Client: The target is an SseB protein N-terminal domain-containing protein from Actinomycetota, and I have a 72-residue minibinder for it.

Target sequence: MVHSLPHIDGRNLLGEKRRIPADLPADRTFVIAAFLQHQQGAVDRWISALSERGVADSPLDPTFTGKNIVLEFPVLGSKWSFVQRRIDGGMAAHIKIPRVLARTWTFYTNVDQFCRTAGITTKNQVSAMALDKSGTILSMVTGEVNDERISQLMDIEHE

Starting binder: MNFEAYDTLLKHLQRLYAKARKAGDKSVMRKATSIMRKSKKLRAANPPDADDKEIELWREDLAAEAEFKANQ

The two are predicted to dock like this:
Amino acid sequence: MVHSLPHIDGRNLLGEKRRIPADLPADRTFVIAAFLQHQQGAVDRWISALSERGVADSPLDPTFTGKNIVLEFPVLGSKWSFVQRRIDGGMAAHIKIPRVLARTWTFYTNVDQFCRTAGITTKNQVSAMALDKSGTILSMVTGEVNDERISQLMDIEHE
Amino acid sequence: MNFEAYDTLLKHLQRLYAKARKAGDKSVMRKATSIMRKSKKLRAANPPDADDKEIELWREDLAAEAEFKANQ
């Protein structure tokens, strides 16, 4: 079964509009989708592990060549849309680090529909995925990073 | 409960209260205080429907802010 991310509009935490798939920044974009605030530790561990393996960890990374990158996607319910700029602004004020702000894209949407379209079967764990430029999900693993899961995620030979 | 949304709401209410106090707007001061009290109780209780209740407190905050701006 082949899945893609939905065509959807969001913003990074610098306040810039980001569209899926049009604005995906690399030949291979890794995305860590998170749905619950307590999942941030798992997100950070995925990004650290990918970074150790040579994946750029921000669009602002001066070594980023457009080959591969990891982004984090907080996905929130559309009921929060009416205050999304305030919620995003609070996160940005807390984080303050431009590299992290640029890699964090927030989406205020129907979360169940987002998950169905992407083939995500649970919101209780993070989902790590590898995307091509069209937003096609080439590989996806759910849960905490470990050697087997990151090897599976990165060992894509075809699209 | 969305705790980032809670922290942001509380900070916004504190700022709104300060602005209302400087302007002498006692109605908005009382509303900001009331919403802050409700928000802190909701955070402490964190019931299963906390998200829906938190959203209603955000609506109260936006309404209080709109009242303040209309009074200027």
């Amino acid at each position: 079964m082949v899945h893609s991310l939905p065509h959807i509009d969001g913003r990074n935490l610098l306040g810039e509009k980001r569209r899926i798939p049009a604005d995906l920044p690399a030949d291979r974009t890794f995305v860590i989708a998170a749905f619950l605030q307590h999942q941030q530790g798992a997100v950070d561990r995925w990004i650290s592990a990918l970074s150790e393996r040579g994946v750029a960890d921000s669009p602002l990374d001066p070594t980023f060549t457009g080959k591969n990158i990891v982004l984090e996607f907080p996905v929130l319910g559309s009921k929060w849309s009416f205050v999304q700029r305030r919620i995003d602004g609070g996160m940005a004020a807390h984080i303050k680090i431009p590299r992290v702000l640029a890699r964090t894209w927030t989406f205020y949407t129907n979360v169940d529909q987002f998950c169905r379209t992407a083939g995500i079967t649970t919101k209780n764990q993070v989902s790590a995925m590898a995307l091509d430029k069209s937003g096609t999900i080439l590989s996806m693993v759910t849960g905490e990073v470990n050697d087997e899961r990151i090897s599976q995620l990165m060992d894509i030979e075809h699209e | 409960m969305n705790f980032e949304a809670y922290d942001t709401l509380l900070k916004h209410l504190q700022r709104l209260y300060a602005k209302a106090r400087k302007a002498g707007d006692k109605s908005v001061m009382r509303k900001a205080t009331s919403i802050m009290r409700k928000s802190k109780k909701l955070r402490a209780a964190n019931p299963p429907d906390a998200d829906d209740k938190e959203i209603e407190l955000w609506r109260e905050d936006l309404a209080a802010e709109a009242e303040f701006k209309a009074n200027q």

What is the site like?

Consultant: It includes the target's helical Gln37, Lys79, Trp80, Arg86 and Met91, along with loop residues Phe82 and Val83. The binder meets it with its N-terminal loop and helices 1 and 3. All structures and binding outcomes here are computed, not measured. Each design makes swaps in the reference, meaning the best binder so far.

Client: Imagine the starting binder with p.Glu4Lys + p.Arg59Ala. Its loop residue Glu4 touches target Gln37 and Met91, hydrogen-bonding to the latter's backbone, and Arg59 in helix 3 touches target Phe82. How does affinity compare?

Consultant: Predicted affinity is far lower, with no reliable bound arrangement. Reversing a charge or trimming a contact could each be responsible.

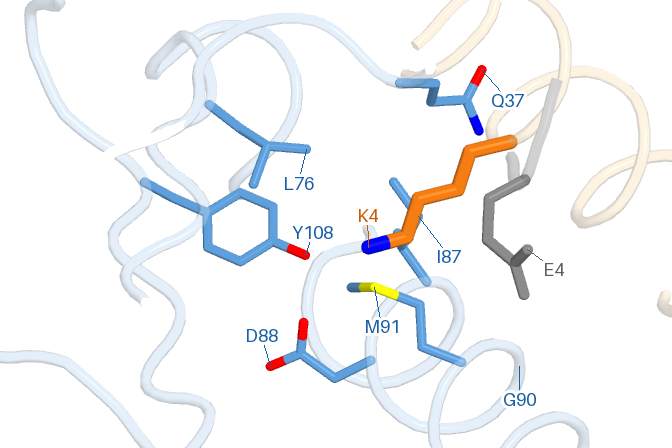
The p.Glu4Lys swap on the reference pose near target Gln37 and Met91, with the old side chain gray, the new one orange and target residues blue. Here and below, any dashes link polar atoms that lie close in one sampled model; the discussion ignores those that don't recur across predictions.

Client: In helix 3, Asp51 rests against target Trp80, and Trp58 against target Phe82, Val83 and Arg86. If I introduce p.Asp51Lys + p.Trp58Tyr, does binding go down?

Consultant: Yes, predicted binding drops sharply, and the placement becomes uncertain. The smaller ring may cover less surface, but the charge reversal could matter as much.

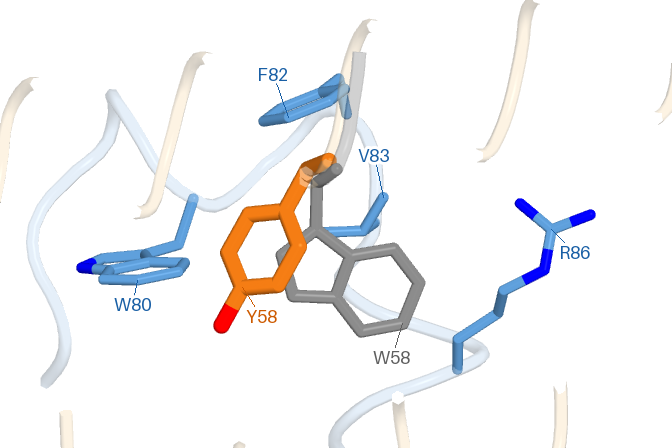
The p.Trp58Tyr swap on the reference pose, with target Phe82, Val83 and Arg86.

Client: If we make only p.Asp51Leu, at that contact with target Trp80, do we lose affinity?

Consultant: Yes, computed affinity falls steeply, leaving no dependable complex. Leucine often suits an aromatic neighbour, so this suggests the position needs polarity or negative charge.

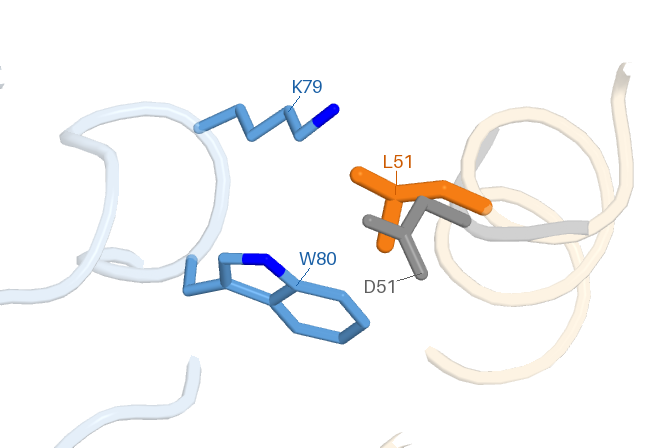
The p.Asp51Leu swap on the reference pose, beside target Lys79 and Trp80.

Client: Would p.Glu4Asp, shortening the loop side chain that reaches target Gln37 and Met91, strengthen the grip?

Consultant: No, modelled binding stays roughly where it is, and the reference stands. Asp4 leaves target Met91 and hydrogen-bonds to Gln37, while the pose shifts and binder Met1 meets target Pro74. These changes may offset each other.

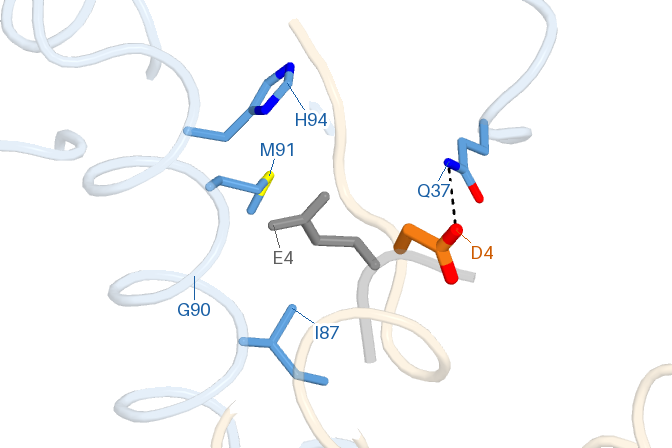
The p.Glu4Asp swap, with target Gln37 and Met91.

Client: Met1, at the tip of the binder's loop, has no steady partner in the reference. With p.Met1Asp, is binding tightened or loosened?

Consultant: Greatly tightened, by the look of the prediction, and this becomes the reference. Asp1 only grazes target Leu36, Gln37 and His38, but binder Phe3 now settles against target Ala34, Phe35 and Leu36. The benefit may be indirect, with a polar tip letting the loop seat its aromatic ring.

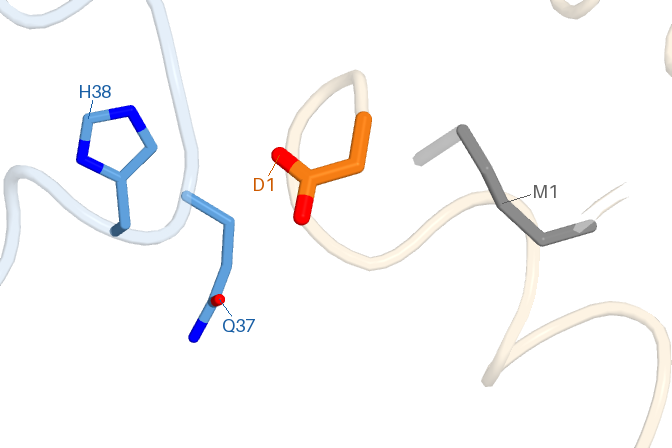
The p.Met1Asp swap, with target Gln37 and His38.

Client: Say whether p.Asp51Glu, lengthening the acid beside target Trp80, hurts or helps.

Consultant: It hurts predicted binding badly, and no trustworthy pose emerges. The charge is unchanged, so side-chain length apparently matters in this background.

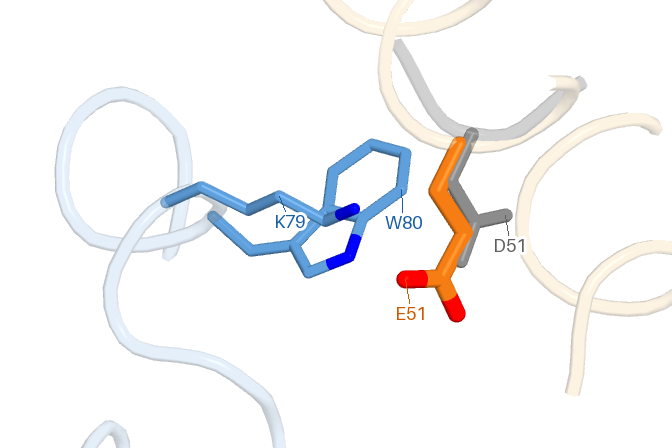
The p.Asp51Glu swap on the reference pose, beside target Lys79 and Trp80.

Client: Imagine p.Asn2Pro + p.Ile55Pro + p.Trp58Phe. Loop residue Asn2 touches target Leu76 and Trp80, Ile55 in helix 3 touches target Lys79, Trp80 and Phe82, and Trp58 covers the neighbouring patch. How does affinity compare?

Consultant: It is predicted to be far below the reference, with the docking unresolved. Proline lacks the backbone hydrogen a helix needs and may distort helix 3, though this design cannot single it out.

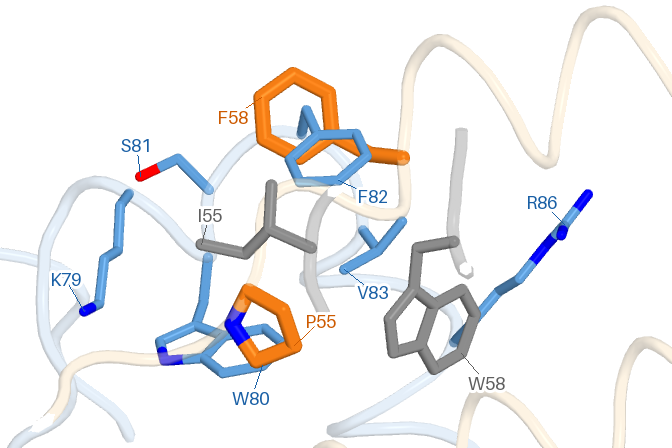
The p.Ile55Pro + p.Trp58Phe swaps on the reference pose, with target Trp80, Phe82 and Arg86.

Client: Binder Asp1 brushes the region around target Gln37, Asp51 touches target Trp80, and Asp52 in helix 3 forms a salt bridge with target Lys79. With p.Asp1Leu + p.Asp51Trp + p.Asp52Thr, does binding go down?

Consultant: Yes, it drops heavily in the prediction, which gives no clear placement. Losing these acids, including the salt bridge partner, plausibly contributes.

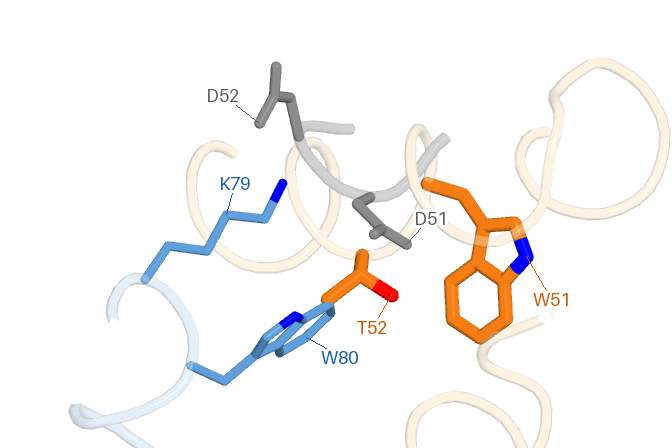
The p.Asp51Trp + p.Asp52Thr swaps on the reference pose, beside target Lys79 and Trp80.

Client: Asp61 in helix 3 forms a salt bridge with target Arg86, while binder Asn2 and Asp51 both touch target Trp80. If we make p.Asn2Arg + p.Asp51Val + p.Asp61Glu, do we lose affinity?

Consultant: Yes, expected affinity falls a long way, and the contacts cannot be read reliably. Valine may share leucine's problem at position 51, but the other swaps cloud that inference.

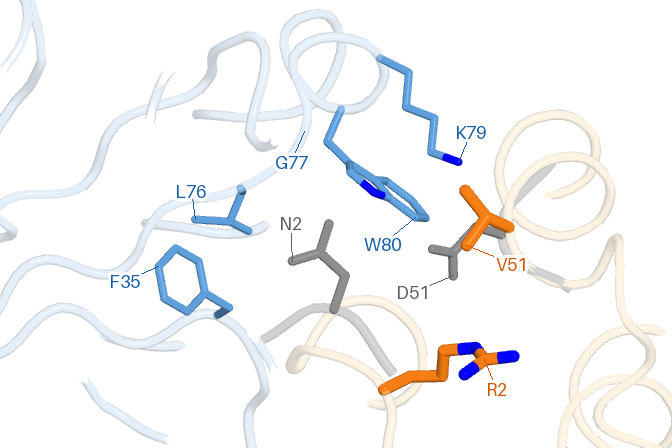
The p.Asn2Arg + p.Asp51Val swaps on the reference pose, with target Leu76, Lys79 and Trp80.

Client: Would p.Asn2Pro alone, where the loop meets target Leu76 and Trp80, strengthen the grip?

Consultant: No, it greatly weakens the modelled grip, and the binder has no settled position. Proline may restrict the loop's shape or remove useful asparagine contacts.

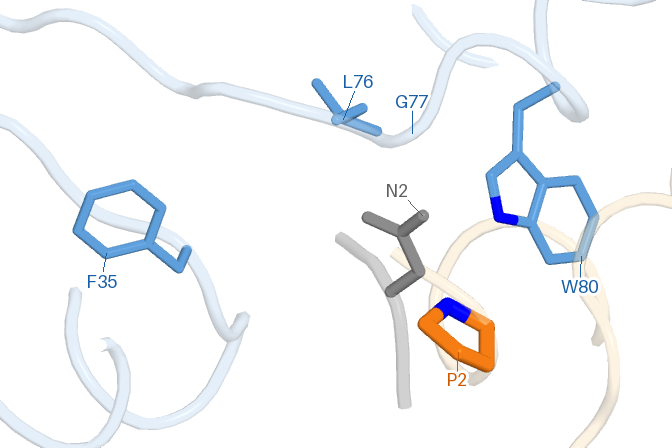
The p.Asn2Pro swap on the reference pose, near target Leu76 and Trp80.

Client: His12 in helix 1 leans on target Arg86, Asp52 pairs with target Lys79, and Ile55 lies against target Lys79, Trp80 and Phe82. With p.His12Tyr + p.Asp52Gln + p.Ile55Ser, is binding tightened or loosened?

Consultant: Much loosened, going by the prediction, with no convincing complex. Giving up both a salt bridge and a hydrophobic contact is a plausible cause.

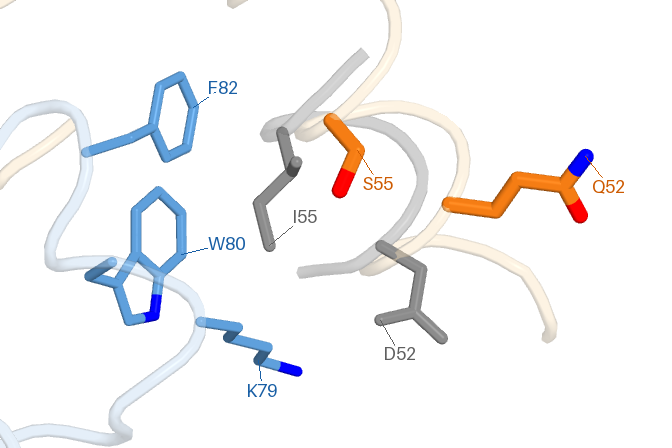
The p.Asp52Gln + p.Ile55Ser swaps on the reference pose, with target Lys79, Trp80 and Phe82.

Client: Binder Glu4 now hydrogen-bonds to target Gln37, and Asp51 still touches target Trp80. Say whether p.Glu4Gly + p.Asp51Glu hurts or helps.

Consultant: It hurts computed binding severely and leaves the pose in doubt. The swap at 51 does that alone, so this says little about glycine.

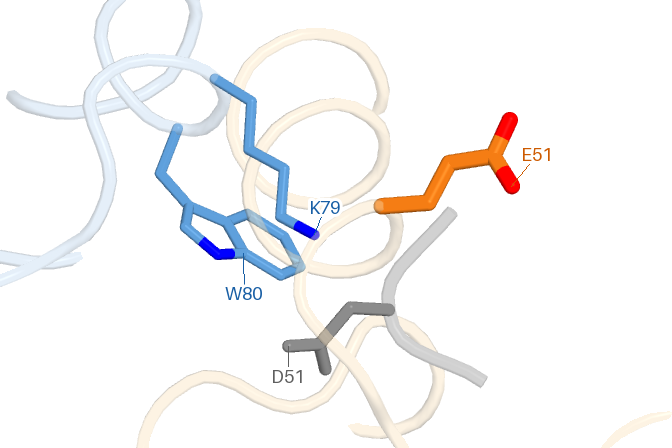
The p.Asp51Glu swap on the reference pose, near target Lys79 and Trp80.

Client: Imagine p.Asn2Pro + p.His12Asn + p.Trp58Phe, changing the loop's contact with target Leu76 and Trp80 and both rings beside target Arg86. How does affinity compare?

Consultant: Predicted affinity is far lower, without a credible docking. Proline at 2 could account for that by itself, so the other swaps remain unjudged.

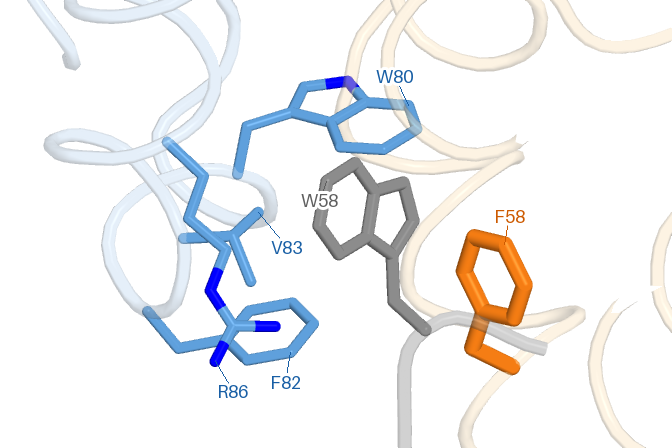
The p.Trp58Phe swap on the reference pose, with target Phe82, Val83 and Arg86.

Client: If I introduce p.Asp51Glu + p.Asp61Leu, altering the contact with target Trp80 and the salt bridge to target Arg86, does binding go down?

Consultant: No, predicted binding goes up, and both swaps enter the reference. Glu51 touches and hydrogen-bonds to target Trp80, while Leu61 only skims target Arg86. Binder His12 gains a hydrogen bond to that arginine, Thr8 moves from it to target Gly90, and Glu4 reaches target His94. Since Glu51 alone fares badly, Leu61 may let the interface resettle to accommodate the longer acid.

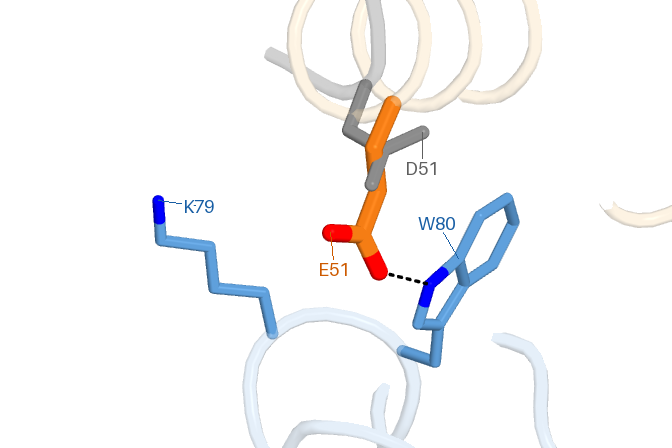
The p.Asp51Glu swap, with target Lys79 and Trp80.

Client: Binder Asn2 now lightly touches target Gln37 and Trp80, Arg59 rests on target Phe82, and Leu61 skims target Arg86. If we make p.Asn2His + p.Arg59Glu + p.Leu61Ile, do we lose affinity?

Consultant: Yes, modelled affinity falls sharply. His2 and Ile61 lack stable partners, though Glu59 still meets target Phe82. Binder Glu4 loses its hydrogen bond to target Gln37 and its contact with Met91, and binder Ala5 leaves target Trp80. Those losses seem to outweigh a new salt bridge from Glu51 to target Lys79.

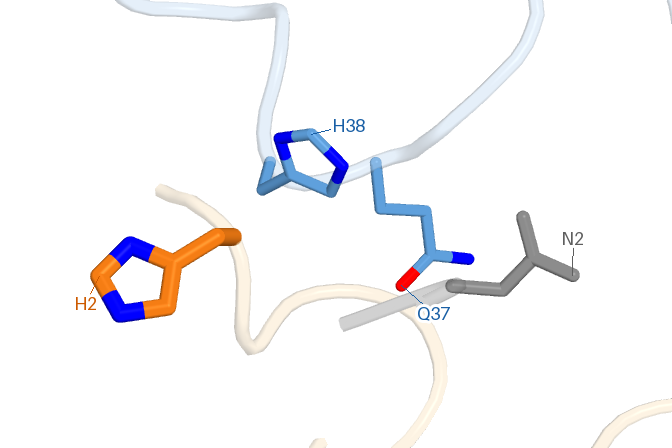
The p.Asn2His swap near target Gln37 and His38, with the old binder laid onto the new pose.

Client: Loop residue Phe3 touches target Gln37 and hydrogen-bonds to it through the backbone, while Ile55 meets target Lys79, Trp80 and Phe82. Would p.Phe3Ile + p.Ile55Tyr strengthen the grip?

Consultant: No, the predicted grip is much weaker. Tyr55 keeps the same partners, but Ile3 holds none steadily. Binder Ala5, Thr8 and Trp58 lose target Trp80, Gly90 and Ile87, respectively. Either the missing loop ring or the added bulk at 55 might unseat the binder.

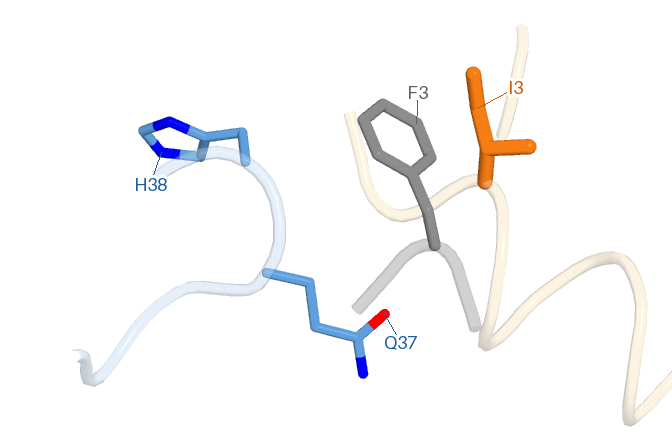
The p.Phe3Ile swap, with target Gln37 and His38.

Client: In helix 3, Glu54 lies against target Trp80, and Leu61 grazes target Arg86. With p.Glu54Asn + p.Leu61Arg, is binding tightened or loosened?

Consultant: Greatly loosened, as computed, with no well-defined pose. Arg61 may repel target Arg86, although the shorter side chain at 54 could also contribute.

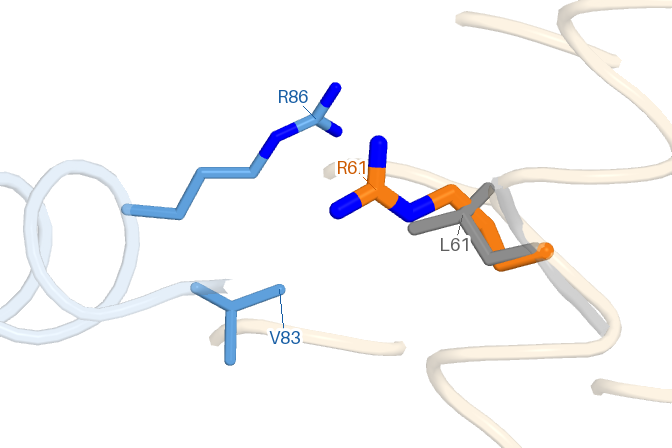
The p.Leu61Arg swap on the reference pose, near target Val83 and Arg86.

Client: Say whether p.Glu54Trp, at that same contact with target Trp80, hurts or helps.

Consultant: It hurts expected binding a great deal. The ring may be too bulky, but there are no reliable contacts to confirm that.

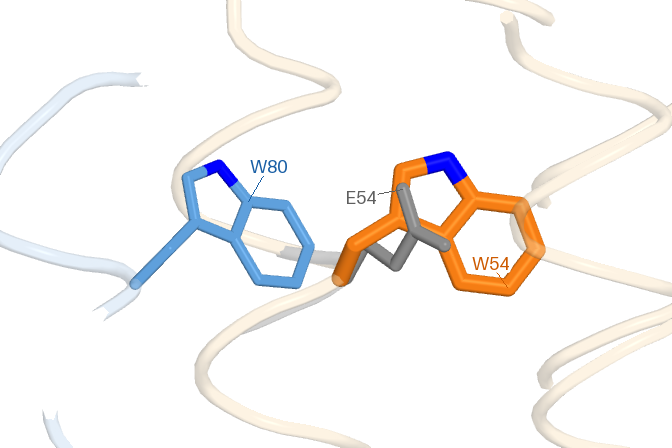
The p.Glu54Trp swap on the reference pose, beside target Trp80.

Client: Imagine p.Glu4Gly + p.His12Asn + p.Glu54Leu. Glu4 hydrogen-bonds to target Gln37 and touches target Met91 and His94, His12 hydrogen-bonds to target Arg86, and Glu54 meets target Trp80. How does affinity compare?

Consultant: Predicted affinity is higher, making this the reference. Gly4 keeps the backbone hydrogen bond to target Gln37, Asn12 still bonds to target Arg86, and Leu54 lies against target Trp80. Binder Leu62 also gains target Val83. Leucine may suit the aromatic surface without crowding it, but no swap can take the credit alone.

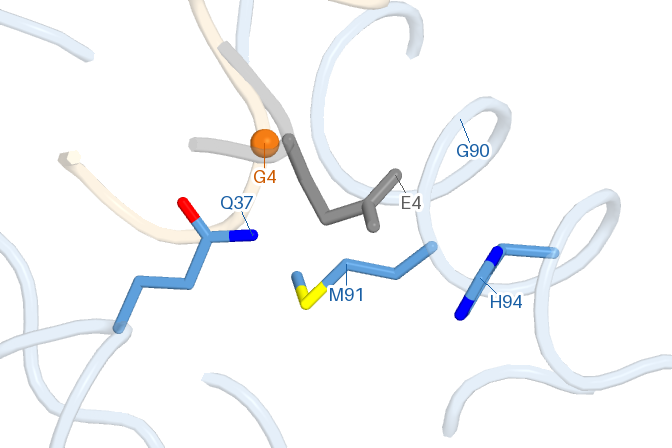
The p.Glu4Gly swap, with target Gln37, Met91 and His94.

Client: Which design ranks best overall?

Consultant: That one, with predicted binding far better than the start. It carries p.Met1Asp + p.Glu4Gly + p.His12Asn + p.Asp51Glu + p.Glu54Leu + p.Asp61Leu.

Its sequence: DNFGAYDTLLKNLQRLYAKARKAGDKSVMRKATSIMRKSKKLRAANPPDAEDKLIELWRELLAAEAEFKANQ

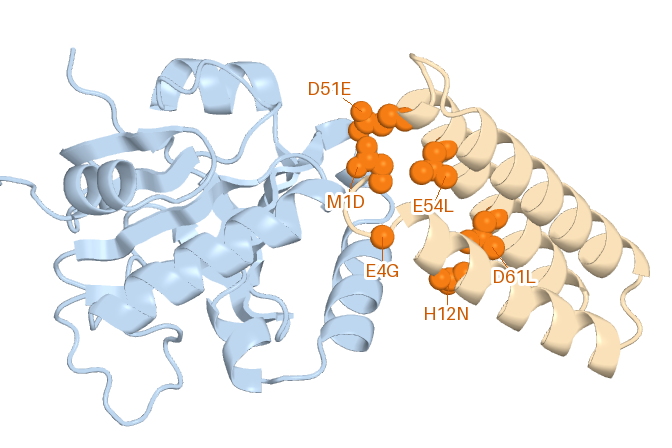
The whole final complex, with the target pale blue, the binder pale orange and side chains that differ from the start as orange spheres.

Client: So what does this target want from a binder?

Consultant: The predictions favor a hydrophobic centre with polar edges. On helix 3, Leu54, Ile55, Trp58 and Leu62 together cover target Trp80, Phe82, Val83 and Ile87. Around them, binder Asp52 and Glu65 form salt bridges with target Lys79 and Arg86, respectively, and binder Asn12 hydrogen-bonds to that arginine. Those preferences rest on contacts and combined swaps.

In the binder's loop, aspartate at 1 has the clearest support from a single swap. It hydrogen-bonds to the backbone of target Gln37, while Phe3 fills a patch including target Phe35, Pro74, Leu76 and Met91. Position 4 can make its hydrogen bond through the backbone alone. Back on helix 3, position 51 favors an acid: aspartate, or glutamate when leucine occupies 61.

The predictions disfavor proline at 2, leucine at 51 and tryptophan at 54. Less certainly, they argue against replacing Phe3, Asp52, Ile55 or Trp58 in the binder, or putting a positive charge at 61, beside target Arg86.